The target is a bacterial peroxiredoxin: MRKKKIIDGNKVSLQGIIVPADWDHKGNVVAYTLSTFDEKEYRIDPESENPSVVKFIGEKVFINGILIKKEHKSYLFVDTIWSF

The starting nanobody, numbered sequentially along its chain: QVQLVESGGGSVQAGGSLRLSCAASGSTISTYPMGWFRQAPGKEREGVAALLVGGGITYYANSVKGRFTVSLDNAKNTVYLQMNSLKPEDTALYYCAAAAASYGSFRNDDSWGYWGQGTQVTVSA

Computed backbone of the complex, before any changes:
Amino acid sequence: MRKKKIIDGNKVSLQGIIVPADWDHKGNVVAYTLSTFDEKEYRIDPESENPSVVKFIGEKVFINGILIKKEHKSYLFVDTIWSF
Amino acid sequence: QVQLVESGGGSVQAGGSLRLSCAASGSTISTYPMGWFRQAPGKEREGVAALLVGGGITYYANSVKGRFTVSLDNAKNTVYLQMNSLKPEDTALYYCAAAAASYGSFRNDDSWGYWGQGTQVTVSA
């Protein structure tokens, strides 16, 4: 049974394109950003899980998620992601 | 655990309108996306329109934009497809579908876990 995490943040619904944000020394993507159509960028929280997000690199997506603040940065915790 | 029943299909002349209904039972339909697919004889099933719950986002295939409208009535657990300015090319078996996962693609039917039996729409020239 998966433990539920208590996520302290604001619920959001966003649209944009998933793009790579960071790479390792071998060129593998290790972080992602949602680049919204109104030109905002939201770093994807790695805890909200990369197998789903990896499938959507370069795709137009809709995301339901939670904006959380970690160490004075905002991250997007992804609950739902669908390409359109 | 979700059962979907379509209704509202029928025959209509080109330029006419039909409204399809999809009644959902079991789980609430507000959790994951709901949508409409269609399959014409000899063709692959294609996505027509979908609602993405929680964000108000709707998806439409290019061939139906401006003519079809998808909507949701949460109180009745029912999703609608209003089809206006119908063309003979819209003739197909129309299926209601519900997602069973938090990720997928509106364009691919393999992302959808629950399906109705379909309702026939026939548009005469």

Every structure and outcome here reflects a computer's prediction of the interface, not a laboratory measurement.

Q: Three CDR3 residues of the nanobody change: glycine 104 to methionine, serine 105 to phenylalanine and phenylalanine 106 to valine. Gly104 pairs backbones with target Ile81 and Ser83, Ser105 hydrogen-bonds to Ser83, and Phe106 pairs with Ser83 while resting against Trp82 and Phe84. What happens?

A: Predicted affinity falls sharply, and no reliable binding position emerges. The pairing with the target's strand is probably disrupted, though no single substitution can be blamed. The starting design remains the parent.

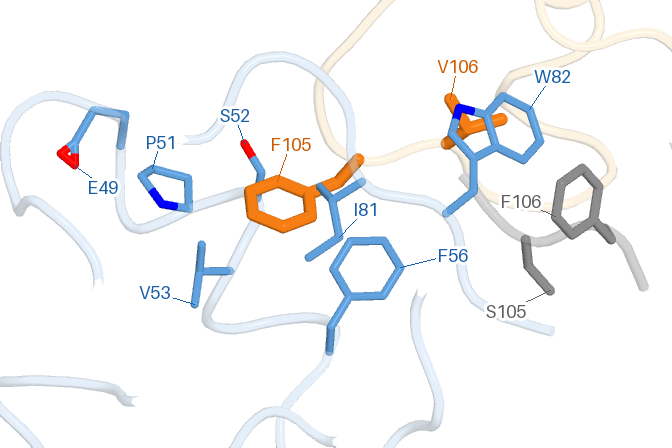
Phenylalanine 106 to valine and serine 105 to phenylalanine, overlaid on the parent's pose near target Phe56, Ile81 and Trp82 (old side chains gray, new orange, target blue). The close-ups each come from a single predicted structure, whose polar contacts are dashed; the text counts only contacts that most of the models share.

Q: What about leucine 52 to lysine and tyrosine 59 to valine in CDR2, with glycine 104 to aspartate? Leu52 lies against target Phe62, Tyr59 grazes Phe84, and Gly104 pairs with the strand.

A: The variant is computed to be strongly unfavorable, with no dependable pose. Charge beside an aromatic ring or within the backbone pairing could be responsible.

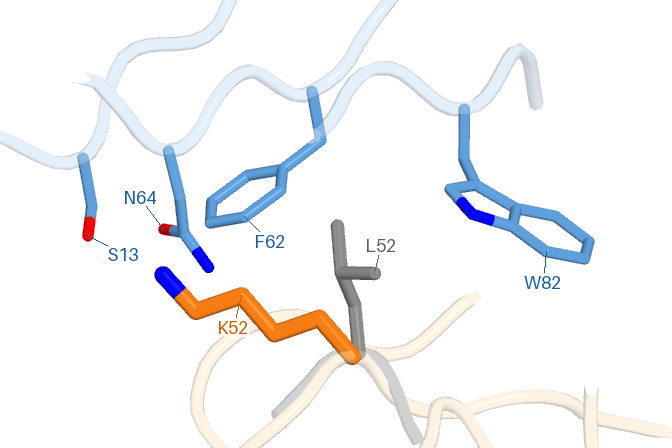
Leucine 52 to lysine, overlaid on the parent's pose near target Phe62 and Asn64.

Q: Suppose we combine glycine 54 to serine, tyrosine 103 to glutamate and serine 111 to aspartate. Gly54 has no lasting contact, Tyr103 touches target Phe56 and Ile81, and Ser111 touches Trp82. Which way does it go?

A: Predicted affinity rises, making this the parent. Glu103 lies against target Pro51, Lys55 and Phe56, Asp111 keeps Trp82, and Ser54 remains uninvolved. An acid near Lys55 plausibly helps, but this variant cannot separate the three.

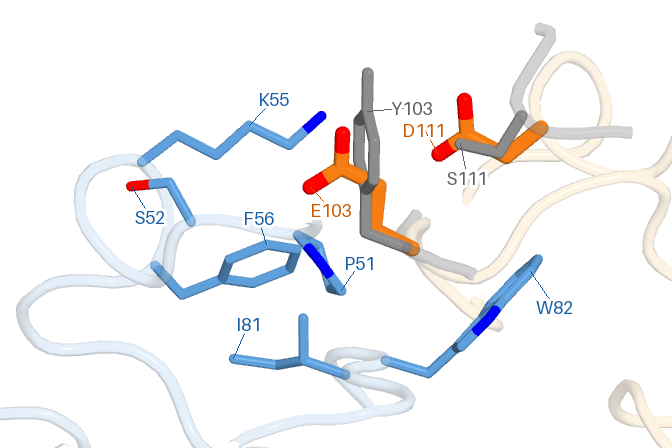
Tyrosine 103 to glutamate and serine 111 to aspartate, with target Lys55, Phe56 and Trp82.

Q: Thr58 skims target Phe62, Ala101 hydrogen-bonds through its backbone to Trp82, and Arg107 bonds to the backbone of Phe84. What follows from threonine 58 to serine, alanine 101 to leucine and arginine 107 to lysine?

A: Predicted affinity holds about level, so the parent stays. Ser58 and Leu101 preserve the old contacts, while Lys107 only brushes Phe84, suggesting that arginine's hydrogen bond is dispensable.

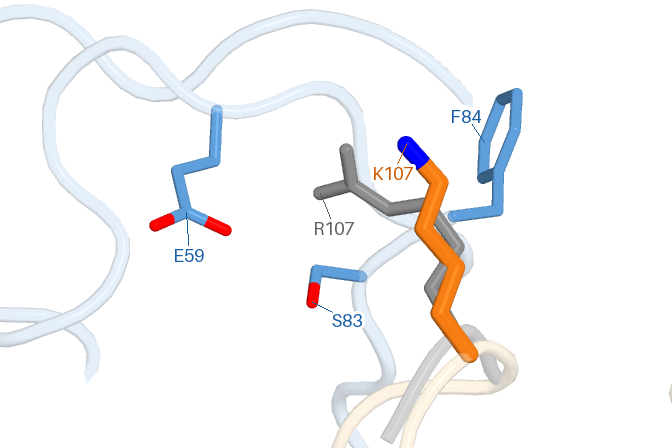
Arginine 107 to lysine, with target Glu59, Ser83 and Phe84.

Q: In CDR1, Pro33 sits against target Trp82. How does proline 33 to glutamine fare?

A: It is computed to be neutral and is not kept. Gln33 also meets Trp82, so the proline ring seems unnecessary.

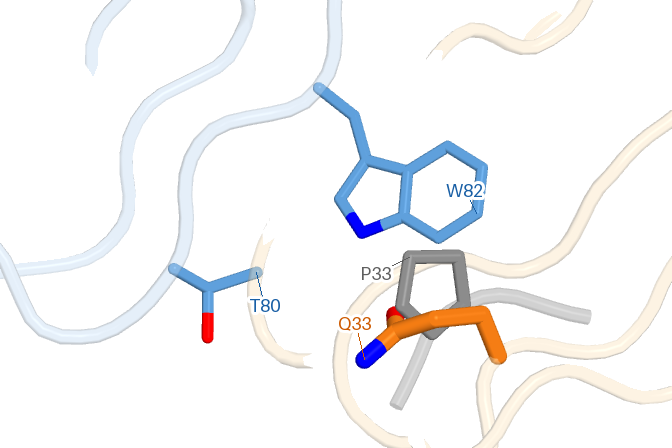
Proline 33 to glutamine, with target Thr80 and Trp82.

Q: And alanine 101 to valine, where the backbone bonds to target Trp82?

A: This is predicted to destabilize the complex. Val101 loses that bond, although binder Leu52 and Ile57 pick up target Asn64 and Leu14. Since leucine preserved the bond, branching next to the backbone is a likelier problem than size.

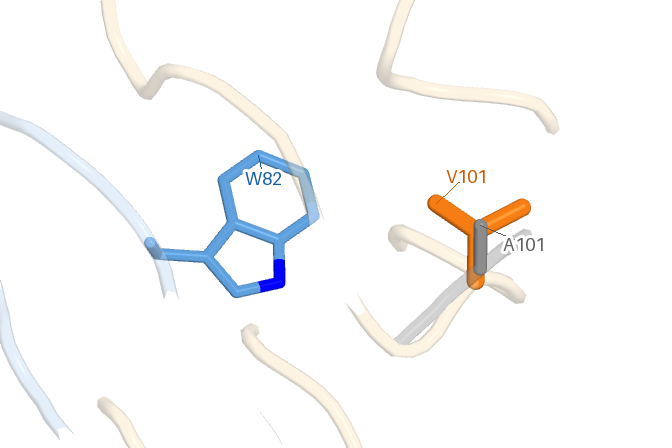
Alanine 101 to valine, with target Trp82.

Q: Glu103 lies along target Pro51, Lys55 and Phe56. What does glutamate 103 to arginine do?

A: Predicted affinity falls. Arg103 touches target Ile81 and hydrogen-bonds to Asn50 and the backbones of Glu49 and Val78. Those bonds apparently cannot replace an acid beside the positive Lys55.

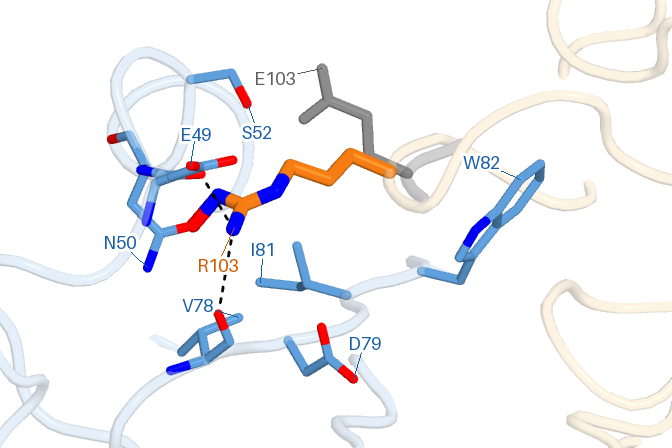
Glutamate 103 to arginine, with target Glu49, Asn50, Val78 and Ile81.

Q: Returning to the residue against target Trp82, what of proline 33 to asparagine?

A: The substitution is computed to be favorable and joins the parent. Asn33 hardly reaches Trp82, while binder Ile57 gains target Phe84. The loops may settle differently, but the contacts do not clearly explain the benefit.

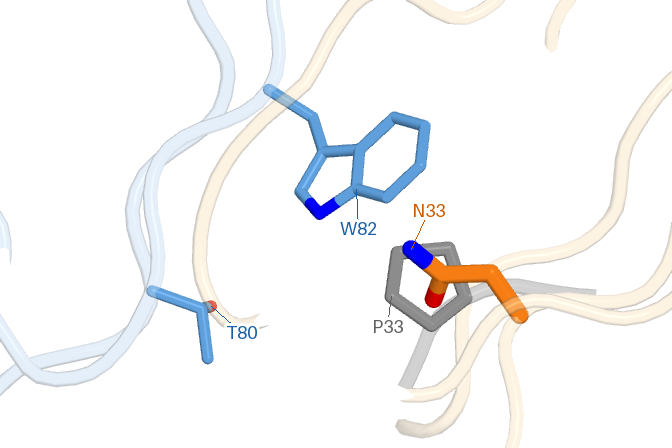
Proline 33 to asparagine, with target Thr80 and Trp82.

Q: Ser102 touches target Pro51 and pairs backbones with Ile81, Gly104 pairs with Ile81 and Ser83, and Asp111 meets Trp82. What comes of serine 102 to alanine, glycine 104 to aspartate and aspartate 111 to tyrosine?

A: The complex is predicted to be greatly destabilized, and its geometry becomes uncertain. Replacing Gly104 is again a suspect, though not isolated.

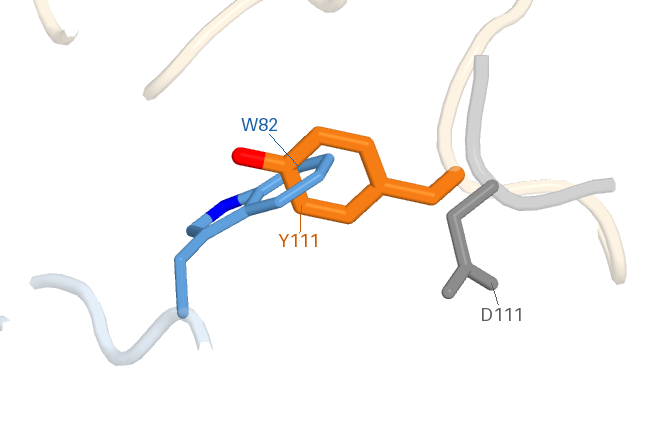
Aspartate 111 to tyrosine, overlaid on the parent's pose beside target Trp82.

Q: Ser105 now only brushes target Trp82 and Ser83. What would you expect from serine 105 to isoleucine?

A: Predicted affinity drops steeply, leaving no trustworthy pose. Wedged between two strand-pairing residues, this position probably lacks room for a bulky hydrophobic group, which also fits the earlier phenylalanine.

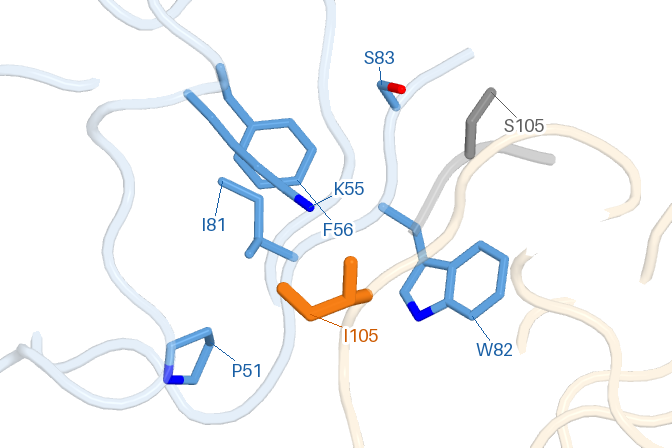
Serine 105 to isoleucine, overlaid on the parent's pose near target Phe56, Trp82 and Ser83.

Q: Tyr59 now rests on target Phe84. How about tyrosine 59 to lysine?

A: That is computed to be very unfavorable. Lys59 still touches Phe84 and adds a hydrogen bond to target Gln15, but binder Ile57 loses Phe84. An aromatic ring seems to support this patch better.

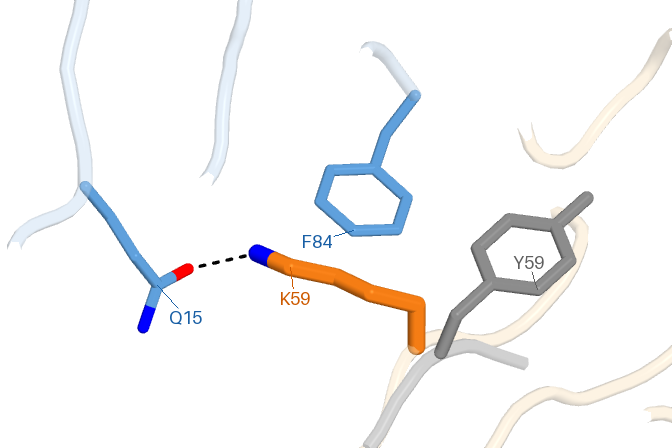
Tyrosine 59 to lysine, with target Gln15 and Phe84.

Q: Leu52 leans on target Phe62. What is the effect of leucine 52 to glycine?

A: It is predicted to stabilize the complex and is carried forward. Gly52 scarcely touches Phe62, binder Asn33 closes onto Trp82, and Arg107 stops packing against Phe84. Removing bulk may let the nanobody seat better.

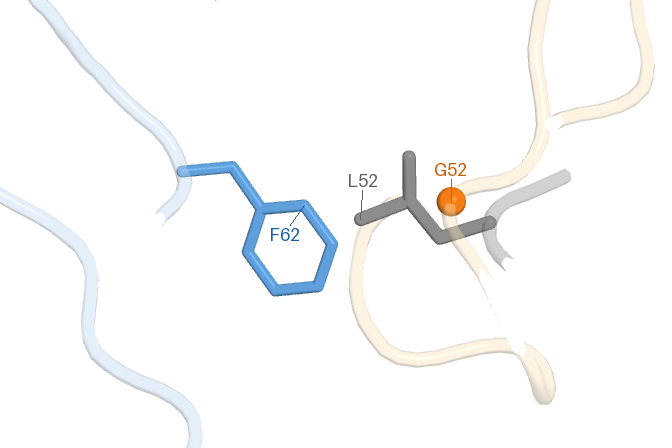
Leucine 52 to glycine, with target Phe62.

Q: Gly104 still pairs with target Ile81 and Ser83. What does glycine 104 to phenylalanine do alone?

A: Predicted affinity plunges, and the nanobody cannot be placed with confidence. As with the methionine and aspartate variants, a side chain here probably obstructs the close approach of the two backbones.

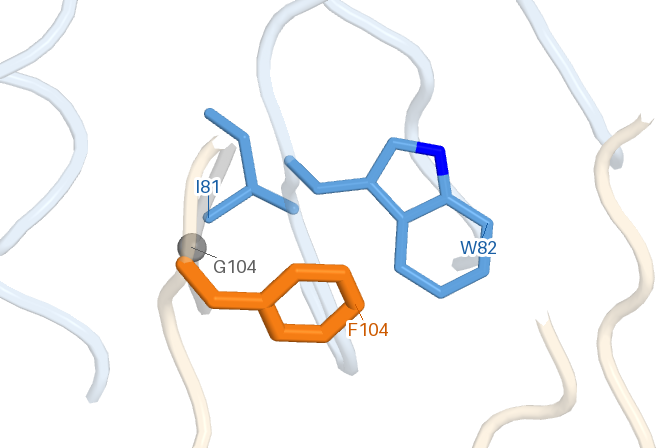
Glycine 104 to phenylalanine, overlaid on the parent's pose near target Ile81 and Trp82.

Q: In this parent, Glu103 touches target Pro51 and Phe56 and forms a salt bridge with Lys55. What if we revert glutamate 103 to tyrosine?

A: The reversal is computed to be unfavorable. Tyr103 contacts target Ser52, Phe56 and Ile81, but the salt bridge disappears and binder Ser102 loses Pro51. Together with the arginine result, this points to negative charge as the asset.

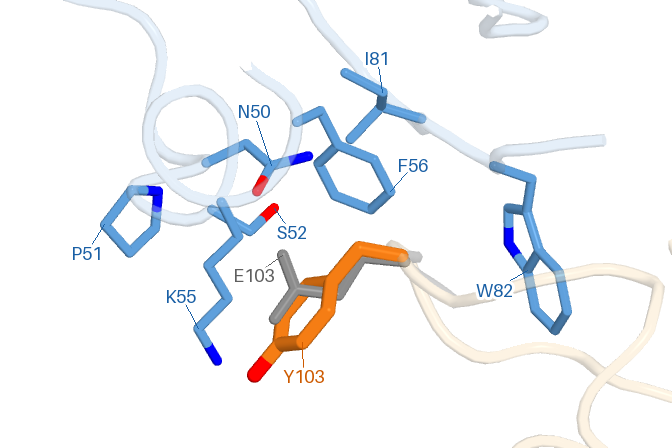
Glutamate 103 to tyrosine, with target Ser52, Lys55, Phe56 and Ile81.

Q: Ser102 touches target Pro51 and pairs with Ile81. Where does serine 102 to aspartate lead?

A: Predicted affinity is essentially unchanged, and serine stays. Asp102 keeps both contacts, presumably because the pairing needs only its backbone.

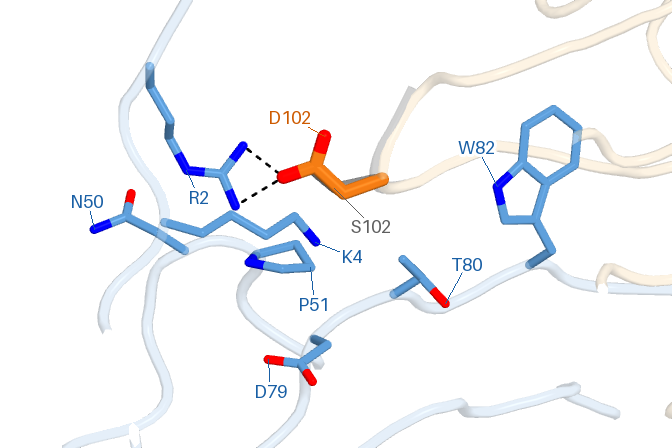
Serine 102 to aspartate, with target Pro51 and Asp79.

Q: Phe106 packs against target Trp82 and Phe84 and pairs with Ser83. What happens with phenylalanine 106 to leucine?

A: A large destabilization is predicted. Leu106 merely grazes Ser83, while binder Ser102 loses Pro51 and Trp112 loses Trp82. The flat ring likely anchors the loop among the target's aromatics in a way leucine cannot.

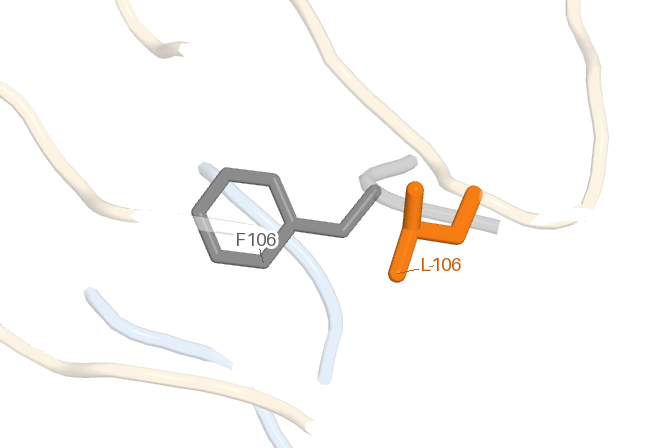
Phenylalanine 106 to leucine, with the parent overlaid on the variant's pose and no target residues drawn.

Q: Ile57 touches target Gln15, Phe62 and Phe84, Ala101 bonds to Trp82, and Ser102 meets Pro51 and Ile81. What about isoleucine 57 to alanine, alanine 101 to arginine and serine 102 to lysine?

A: Predicted affinity rises, and all three are kept. Ala57 retains both phenylalanines, Arg101 keeps the backbone bond, and Lys102 adds a salt bridge to target Asp79. Binder Arg107 regains Phe84, while Ser105 loses a hydrogen bond to Ser83. The new charge pair may contribute, but it is never tested alone.

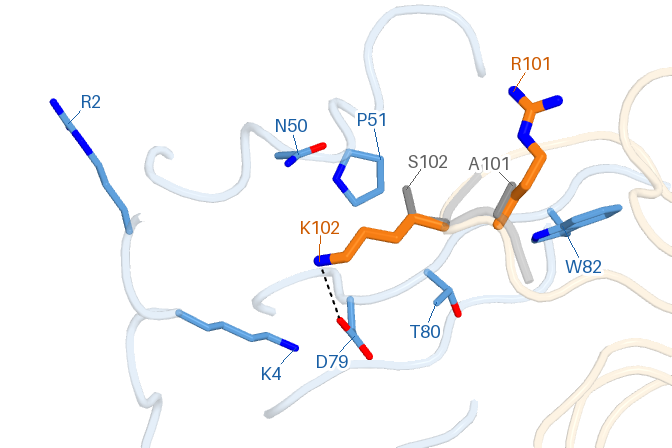
Serine 102 to lysine and alanine 101 to arginine, with target Pro51, Asp79 and Trp82.

This variant is the best overall, with a confidently modelled interface and predicted affinity far above the start: QVQLVESGGGSVQAGGSLRLSCAASGSTISTYNMGWFRQAPGKEREGVAALGVSGGATYYANSVKGRFTVSLDNAKNTVYLQMNSLKPEDTALYYCAAAARKEGSFRNDDDWGYWGQGTQVTVSA

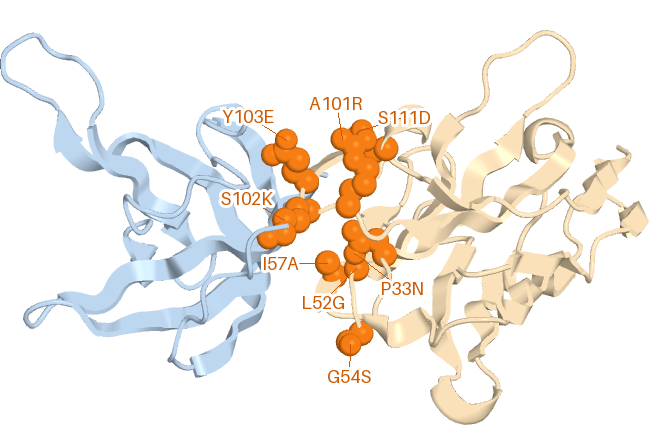
The final complex, target pale blue and nanobody pale orange, with side chains that differ from the start as orange spheres.

The predictions favor a binder whose CDR3 pairs with the target's strand from Ile81 to Ser83, through the backbones of residues 102, 104 and 106. They favor glycine at 104, a small serine at 105, and aromatic rings at 106 and 59 against the surface formed by target Phe62, Trp82 and Phe84. Binder Asn33, Ala99, Asp111 and Trp112 help enclose Trp82.

Beside this core, the models prefer glutamate at 103 facing target Lys55, and glycine at 52. Lysine at 102 facing Asp79 and alanine at 57 suit the best design, though their individual contributions are unknown. The predictions argue against bulk at 104 or 105, valine at 101, and giving up either the acid at 103 or the rings at 59 and 106, even in exchange for new hydrogen bonds.